# A nanobody interface with a DUF4440 protein

The target was a DUF4440 domain-containing protein from Xanthomonadales, and the sequence used may represent a single domain of it. Its binding site was formed by helices, strands and the loops between them. The binder was a 124-residue nanobody (VHH), numbered sequentially and not by an antibody scheme.

Target sequence: MTTRAEILELERAFWQAMVDQQPTKAAALLPEKASMVSMYGVHHFSPAEYVAMAEQGTARVTGFSFSDEEVFFPIDDVAILTYKVRQNFEVDGKPQEMICFDSTTWAKRDGKWLAAAHTETPAQQGKPA

Starting nanobody: QVQLQESGGGLVQTGGSLRLSCKASGRLSDFKLLAWSRQAPGKQREFVASIISPGDRTYYSGSVKGRFTVSRDNAKETVYLQMNDLKPEDSAVYYCAASKNPFSWGPSFIPDYWGRGTQVTVSS

Modelled complex:
């Protein structure tokens, strides 16, 4: 398995854990201090905080597909993955779809890759005709 | 189920001030993200300001930074947007939003709860 393929497999495992509603599996891929960066700001959290909060929102990811995936290694133990994601989710049981541009910084520590930082930017919608 | 209701909108002259309020039907302290967004006719909804727990760190869009201040009062279950030095381009429907889980990848950066909005109109 190539190192690029390993990083992509880990990214998919995180998303699949969300789809499967198994937040402990997603949290197992997180370091003690992880970050989420979005248009609303920056959040820092631990795996325990991730699990505690995963059950409280009304949005639930139901599917995803990646495209335009690129991986590079600025140093051997750091991987930067960028990609476009089409995600399906429910808010209060109502299905929705969103396209985002994402990045994840994976860092290897003690032989294990951990998702240290994730950024997500909604793809811009074209103007109505 | 938490409901958010904005108030305090209205008509104001250029250079004027307004304070928007957003009352929550539940416990405001349960939310890790509280935010304001706005939508002008024919435009996409855009981010205005947020306040993030713990620590009440605030973030602002470039178009409002230095003029607007977001804050919260957990005892009153209310989040505020103080808007100073208002300009005609600030005219929009303003929406309050909240999230309990902004940490997740995917849609969790989208707030879980949205208010119905309050109109702000800034005249020349």
């Amino acid at each position: 398995m190539t190192t690029r393929a390993e990083i992509l497999e880990l990214e998919r495992a995180f998303w699949q854990a969300m789809v499967d509603q198994q937040p402990t599996k997603a949290a197992a891929l997180l370091p003690e201090k992880a970050s989420m960066v979005s248009m609303y700001g920056v959040h820092h959290f631990s795996p325990a905080e991730y699990v505690a909060m995963a059950e409280q929102g009304t949005a639930r990811v139901t599917g995803f597909s990646f495209s335009d995936e690129e991986v590079f290694f600025p140093i051997d133990d750091v991987a930067i993955l960028t990609y476009k994601v089409r995600q399906n989710f429910e808010v209060d049981g109502k299905p929705q779809e969103m396209i985002c541009f994402d990045s994840t910084t994976w860092a290897k520590r003690d032989g294990k890759w951990l998702a240290a930082a994730h950024t997500e930017t909604p793809a811009q919608q074209g103007k109505p005709a | 189920q938490v409901q958010l209701q904005e108030s305090g909108g209205g008509l104001v002259q250029t250079g004027g001030s307004l304070r928007l309020s957003c009352k929550a039907s539940g416990r405001l302290s349960d939310f890790k993200l509280l935010a304001w967004s706005r939508q002008a006719p024919g435009k996409q909804r855009e981010f205005v300001a947020s306040i993030i727990s713990p620590g009440d760190r605030t973030y602002y869009s470039g178009s409002v930074k230095g003029r607007f201040t977001v804050s919260r009062d957990n005892a009153k279950e209310t989040v505020y947007l103080q808007m100073n030095d208002l300009k005609p381009e600030d005219s929009a429907v303003y929406y309050c939003a909240a999230s309990k889980n902004p940490f997740s990848w995917g849609p969790s950066f989208i707030p879980d709860y949205w208010g119905r909005g309050t109109q702000v109109t800034v005249s020349s």

All structures and effects described here came from computational prediction, and none was measured.

## CDR3 and its neighbours

The first mutant combined Ser50 to Asp, Phe103 to Trp and Asp112 to Leu in the binder and was predicted to reduce affinity greatly compared with the starting design. Ser50, in CDR2, had hydrogen-bonded to the backbone of target Tyr40. In CDR3, Phe103 had rested against target His43, Phe45, Glu49, Tyr50 and Met53, while Asp112 had bonded to the backbone of target Thr58. The mutant could not be placed reliably on the target. Added charge, added bulk or a lost hydrogen bond could each have been responsible, and the starting design was retained.

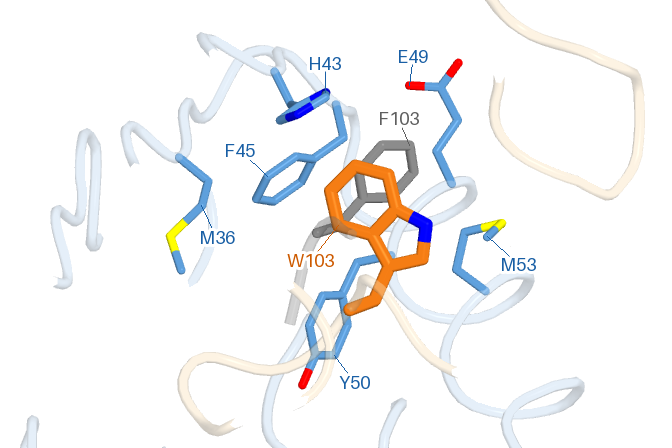
Phe103 to Trp near target His43, Phe45, Tyr50 and Met53, with the old side chain gray, the new one orange and target residues blue. Here and below, any dashes link polar atoms that lie close in one sampled model; the discussion ignores those that don't recur across predictions.

Ser108 to Gly, in CDR3, was examined next and was predicted to enhance binding. Neither residue made a steady contact with the target. Elsewhere, binder Tyr59 gained contact with target Val42, and binder Ile110 lost contact with target Phe89. These shifts did not clearly explain the gain, although glycine may have allowed a more favorable turn in the loop. This mutant became the best design so far.

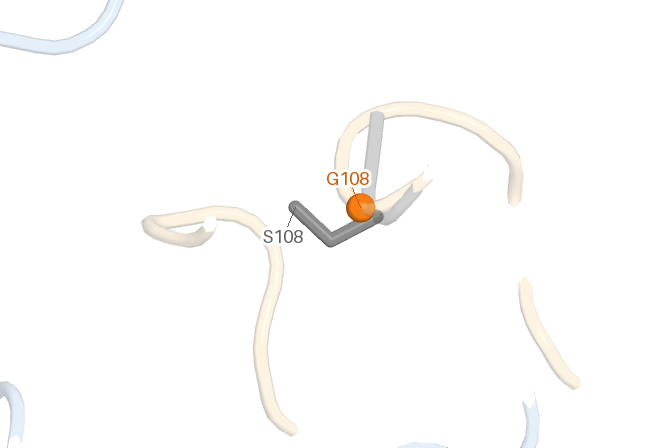
Ser108 to Gly, with no target residue close enough to be drawn.

Tyr113 to Phe, at the end of CDR3, left predicted affinity about as it was. Tyrosine had lain against target Thr58, whereas phenylalanine only grazed it. The hydroxyl group therefore seemed to contribute little, and the mutation was not kept.

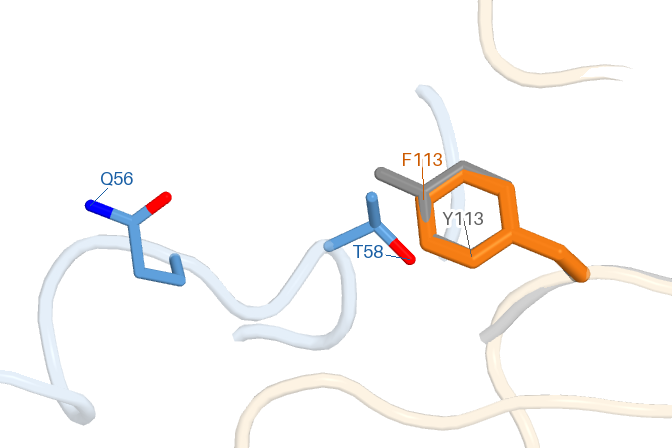
Tyr113 to Phe beside target Gln56 and Thr58.

With Ala35 to Leu in CDR1, and Pro102 to Leu and Pro111 to Gln in CDR3, predicted affinity fell far below that of the best design so far. The leucines preserved the earlier contacts, position 35 with target Tyr40 and position 102 with target His43, but Gln111 only brushed the Tyr40 that proline had leaned on. Despite some new contacts elsewhere, binder Gly106 lost its backbone hydrogen bond to target Glu120, and binder Phe109 left target Met36. The loop appeared to have shifted, though no single mutation could be blamed, and all three were discarded.

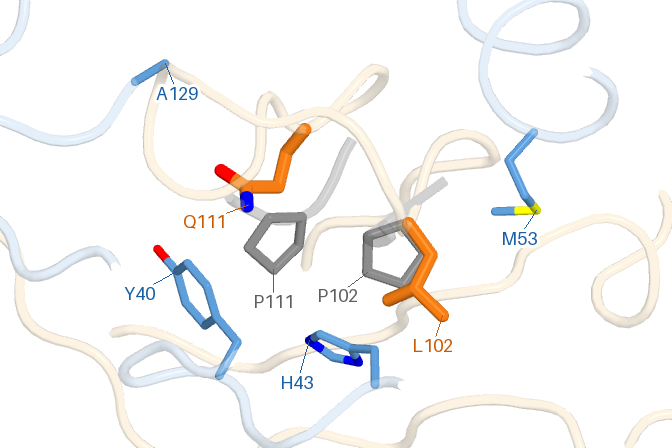
Pro102 to Leu and Pro111 to Gln near target Tyr40, His43 and Met53.

With Pro107 to Gly in CDR3, the binder was predicted to perform like the best design so far. The proline ring had touched target Ala59, Val61 and Phe89. Glycine instead made a backbone hydrogen bond to target Gln87, and binder Ile110 regained target Phe89. The new contacts may have offset those lost. Proline was retained.

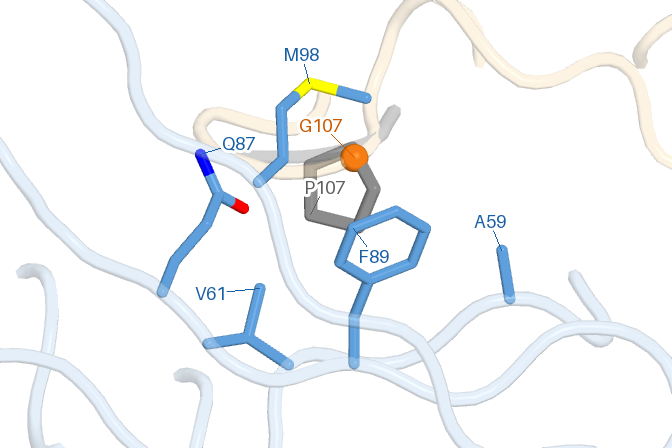
Pro107 to Gly among target Ala59, Val61, Gln87 and Phe89.

## The helix-and-strand pocket and the target loops

Trp105 to Pro, in CDR3, was predicted to reduce affinity severely compared with the best design so far. Tryptophan had occupied a pocket between target helix residues Glu11, Phe14, Trp15 and Met18 and target strand residues Thr104, Ala115 and His118. The mutant gave no dependable model of the complex and was dropped. Proline both removes the large ring and constrains the backbone, so either effect could have mattered.

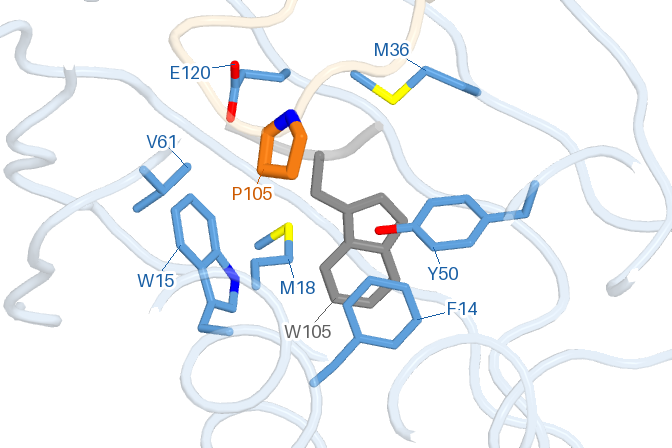
Trp105 to Pro near target Phe14, Trp15 and Met18.

For Leu33 to Phe, in CDR1, the prediction was much weaker binding. Leucine had sat against target Tyr40, and with phenylalanine the model found no convincing binding arrangement. Both side chains are hydrophobic, so the larger, rigid ring probably fitted the space poorly. Leucine stayed.

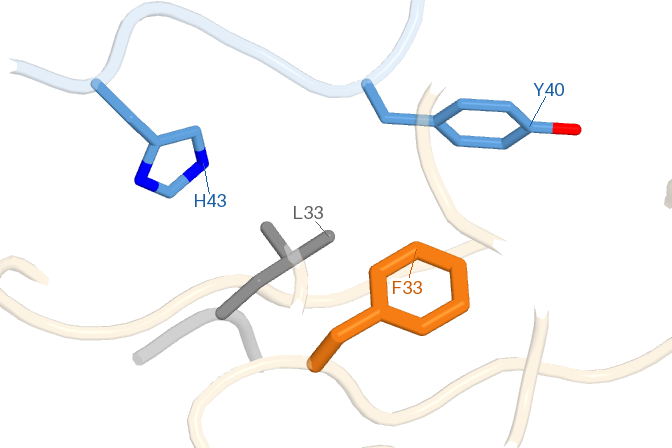
Leu33 to Phe beside target Tyr40 and His43.

Trp105 to Phe greatly weakened predicted affinity for the target. Although the side chain remained aromatic, the binder's position on the target became uncertain. This suggested that the pocket around target Phe14, Trp15 and His118 required the size and shape of tryptophan's fused rings, and tryptophan was kept.

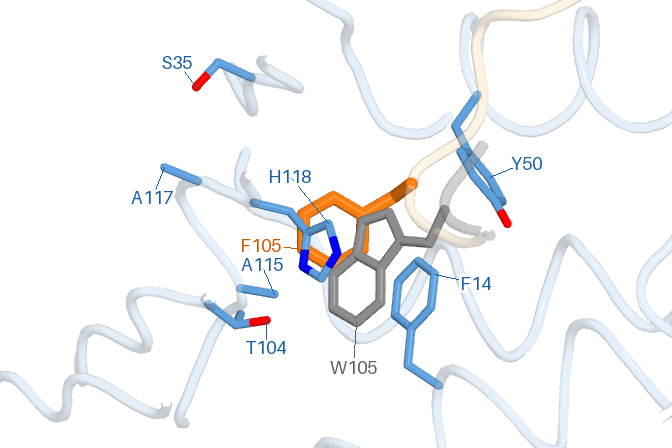
Trp105 to Phe near target Phe14, Thr104, Ala115 and His118.

In the Lys100 to Arg mutant, computed affinity roughly matched that of the best design so far. Both long, positively charged side chains lay against target Gln56 from the start of CDR3. Arginine's guanidinium group found no additional partner, and the mutation was not carried forward.

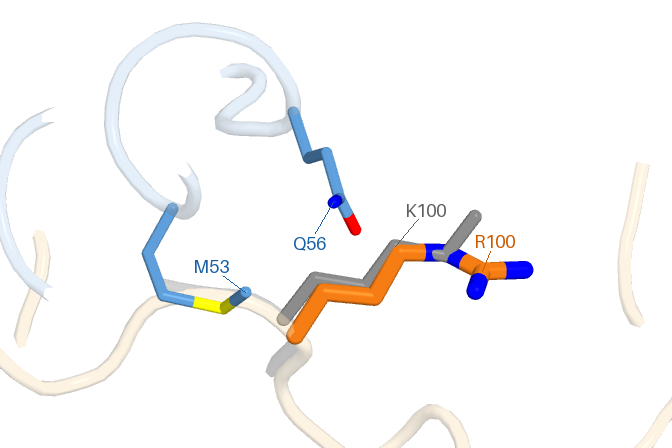
Lys100 to Arg near target Met53 and Gln56.

When Leu33 to Phe, Pro111 to Leu and Tyr113 to Leu were assessed together, the binder was predicted to fall far short of the best design so far. Leu33 and Pro111 had both contacted target Tyr40, and Tyr113 had contacted target Thr58. No trustworthy complex emerged, and the set was rejected. Because Phe33 alone had behaved this way, the result said little about either new leucine.

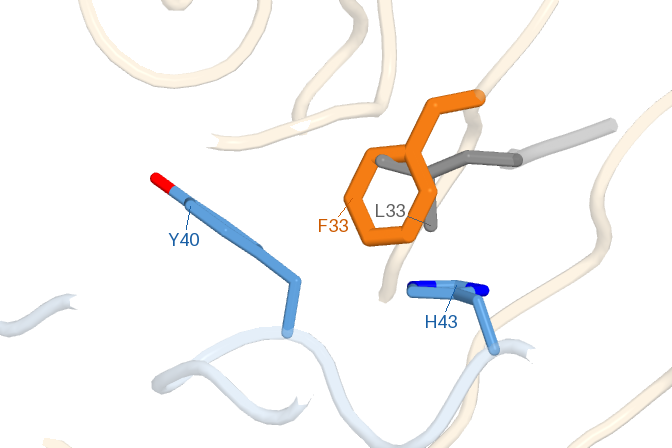
Leu33 to Phe, one mutation of this set, near target Tyr40 and His43.

## The middle of CDR3

Ser104 to Asn was predicted to enhance affinity compared with the best design so far. Serine had been only in marginal contact with target Met18, Met36 and Tyr50. Asparagine settled against target Tyr50 and hydrogen-bonded to it, so its longer polar side chain apparently bridged a gap that serine could not. The mutation was carried forward alongside Gly108.

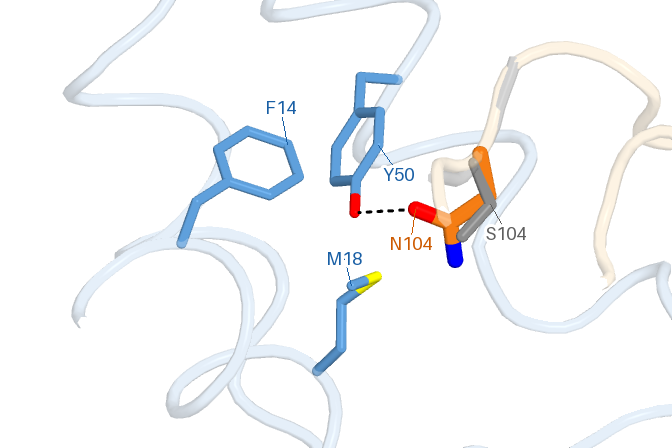
Ser104 to Asn near target Phe14, Met18 and Tyr50.

Pro102 to Asn, Pro107 to Thr and Phe109 to Asn were examined together and were predicted to enhance binding. Asn102 touched target His43 more lightly than proline had, and Thr107 kept target Ala59 but gave up Val61 and Phe89. Phe109 had spread across a patch including target Met36, Tyr40, Met98 and Pro122. Asn109 covered less of it but hydrogen-bonded to the backbone of target Met39 and Glu120.

The binder's backbone also gained hydrogen bonds, from Gly106 to target Gln87 and from Gly108 to target Ser38, while binder Asn101 and Asp112 lost bonds to the backbone of target Met53 and Thr58, respectively. The new polar network may have outweighed the lost nonpolar contact, but the individual contributions could not be separated. All three mutations entered the best design so far.

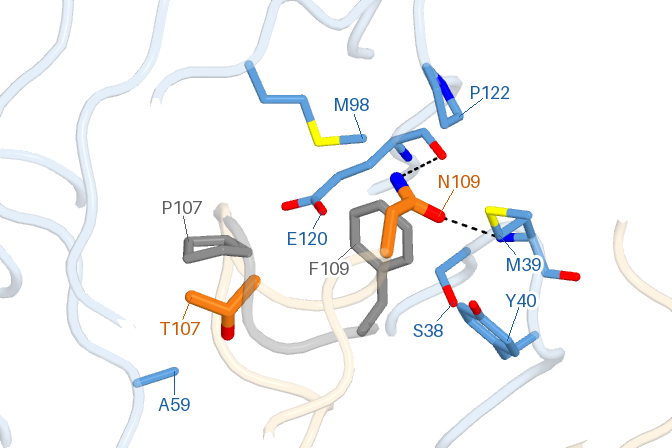
Phe109 to Asn and Pro107 to Thr near target Met39, Ala59, Met98, Glu120 and Pro122.

## The Tyr40 face and the adjoining pocket

Pro111 to Val improved predicted affinity for the target. Both residues contacted target Tyr40, so the direct contact did not explain the difference. Binder Lys32 gained target Met53, and binder Lys100 gained target Gln56 and Gly57. Meanwhile, binder Asn101 and Asn104 drew away from target Met53, and binder Phe103 from target Glu49. Valine may have let the loop resettle while keeping a compact nonpolar group against Tyr40. It was carried forward.

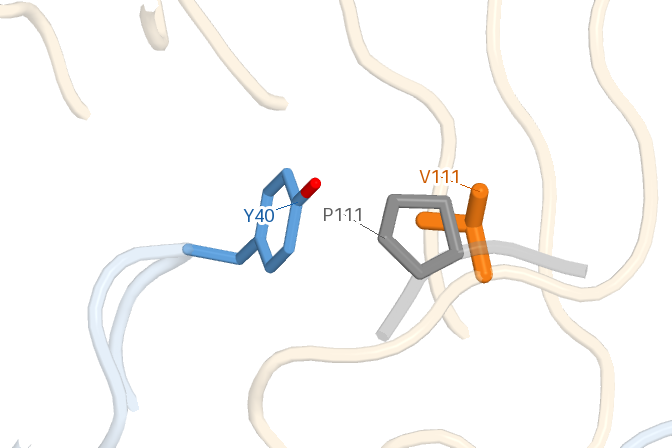
Pro111 to Val beside target Tyr40.

In the Leu33 to Gln mutant, predicted affinity decreased relative to the best design so far. Glutamine kept the contact with target Tyr40 and added a hydrogen bond to target His43. However, binder Lys100 and Asn101 lost interactions with target Gln56, and binder Ile52 left target Val42. Taken with the phenylalanine result, this suggested that the position suited a medium-sized aliphatic side chain, so leucine remained.

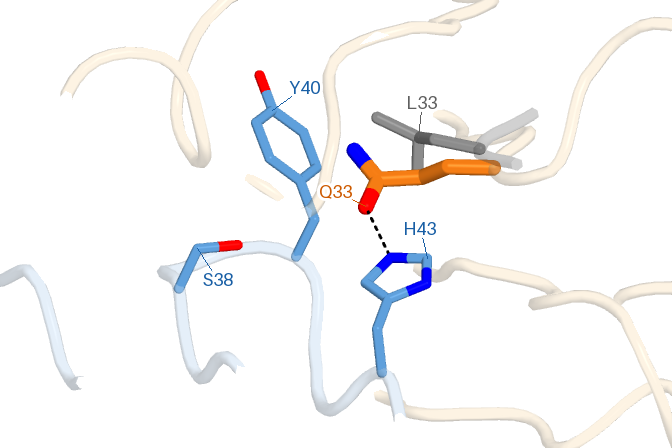
Leu33 to Gln near target Ser38, Tyr40 and His43.

With Trp105 to Ser, the binder was predicted to perform far worse than the best design so far. Serine still touched target Trp15 and Met18 and hydrogen-bonded to target His118, but it lost the rest of the pocket. Backbone hydrogen bonds from binder Gly106 to target Gln87 and from binder Gly108 to target Glu120 also disappeared. As with proline and phenylalanine, a smaller residue seemed unable to fill the pocket, and the mutation was discarded.

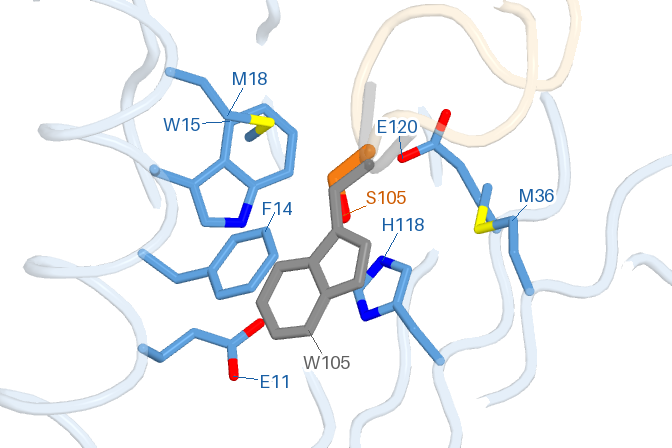
Trp105 to Ser near target Trp15, Met18, His118 and Glu120.

## The interface as a whole

The best design overall carried Pro102 to Asn, Ser104 to Asn, Pro107 to Thr, Ser108 to Gly, Phe109 to Asn and Pro111 to Val, all in CDR3. It was predicted to bind far better than the starting design, and its interface was modelled with confidence.

Final nanobody: QVQLQESGGGLVQTGGSLRLSCKASGRLSDFKLLAWSRQAPGKQREFVASIISPGDRTYYSGSVKGRFTVSRDNAKETVYLQMNDLKPEDSAVYYCAASKNNFNWGTGNIVDYWGRGTQVTVSS

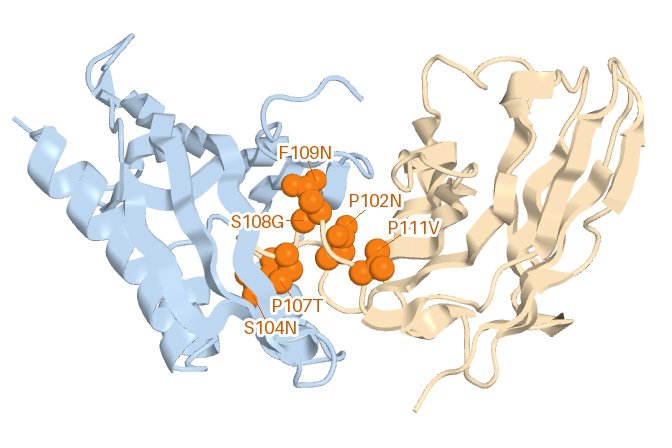
The final complex, with the target pale blue, the binder pale orange and the side chains that differ from the start shown as orange spheres.

The predictions favored a tryptophan at binder position 105, filling the pocket around target Phe14, Trp15, Met18 and His118. Around it they favored a largely polar loop, with Asn104 bonding to target Tyr50, glycine at position 108, and Asn109 bonding to the target backbone. Asn109 was tested only together with Asn102 and Thr107. Binder Phe103 covered target Phe45, Tyr50 and Met53 but was never varied alone.

At target Tyr40, the predictions favored the aliphatic side chains of binder Leu33 and Val111. Binder positions 100 and 113 tolerated conservative changes without benefit. The changes to avoid were a smaller residue at position 105 and an aromatic or polar one at position 33, even when the replacement offered a new hydrogen bond.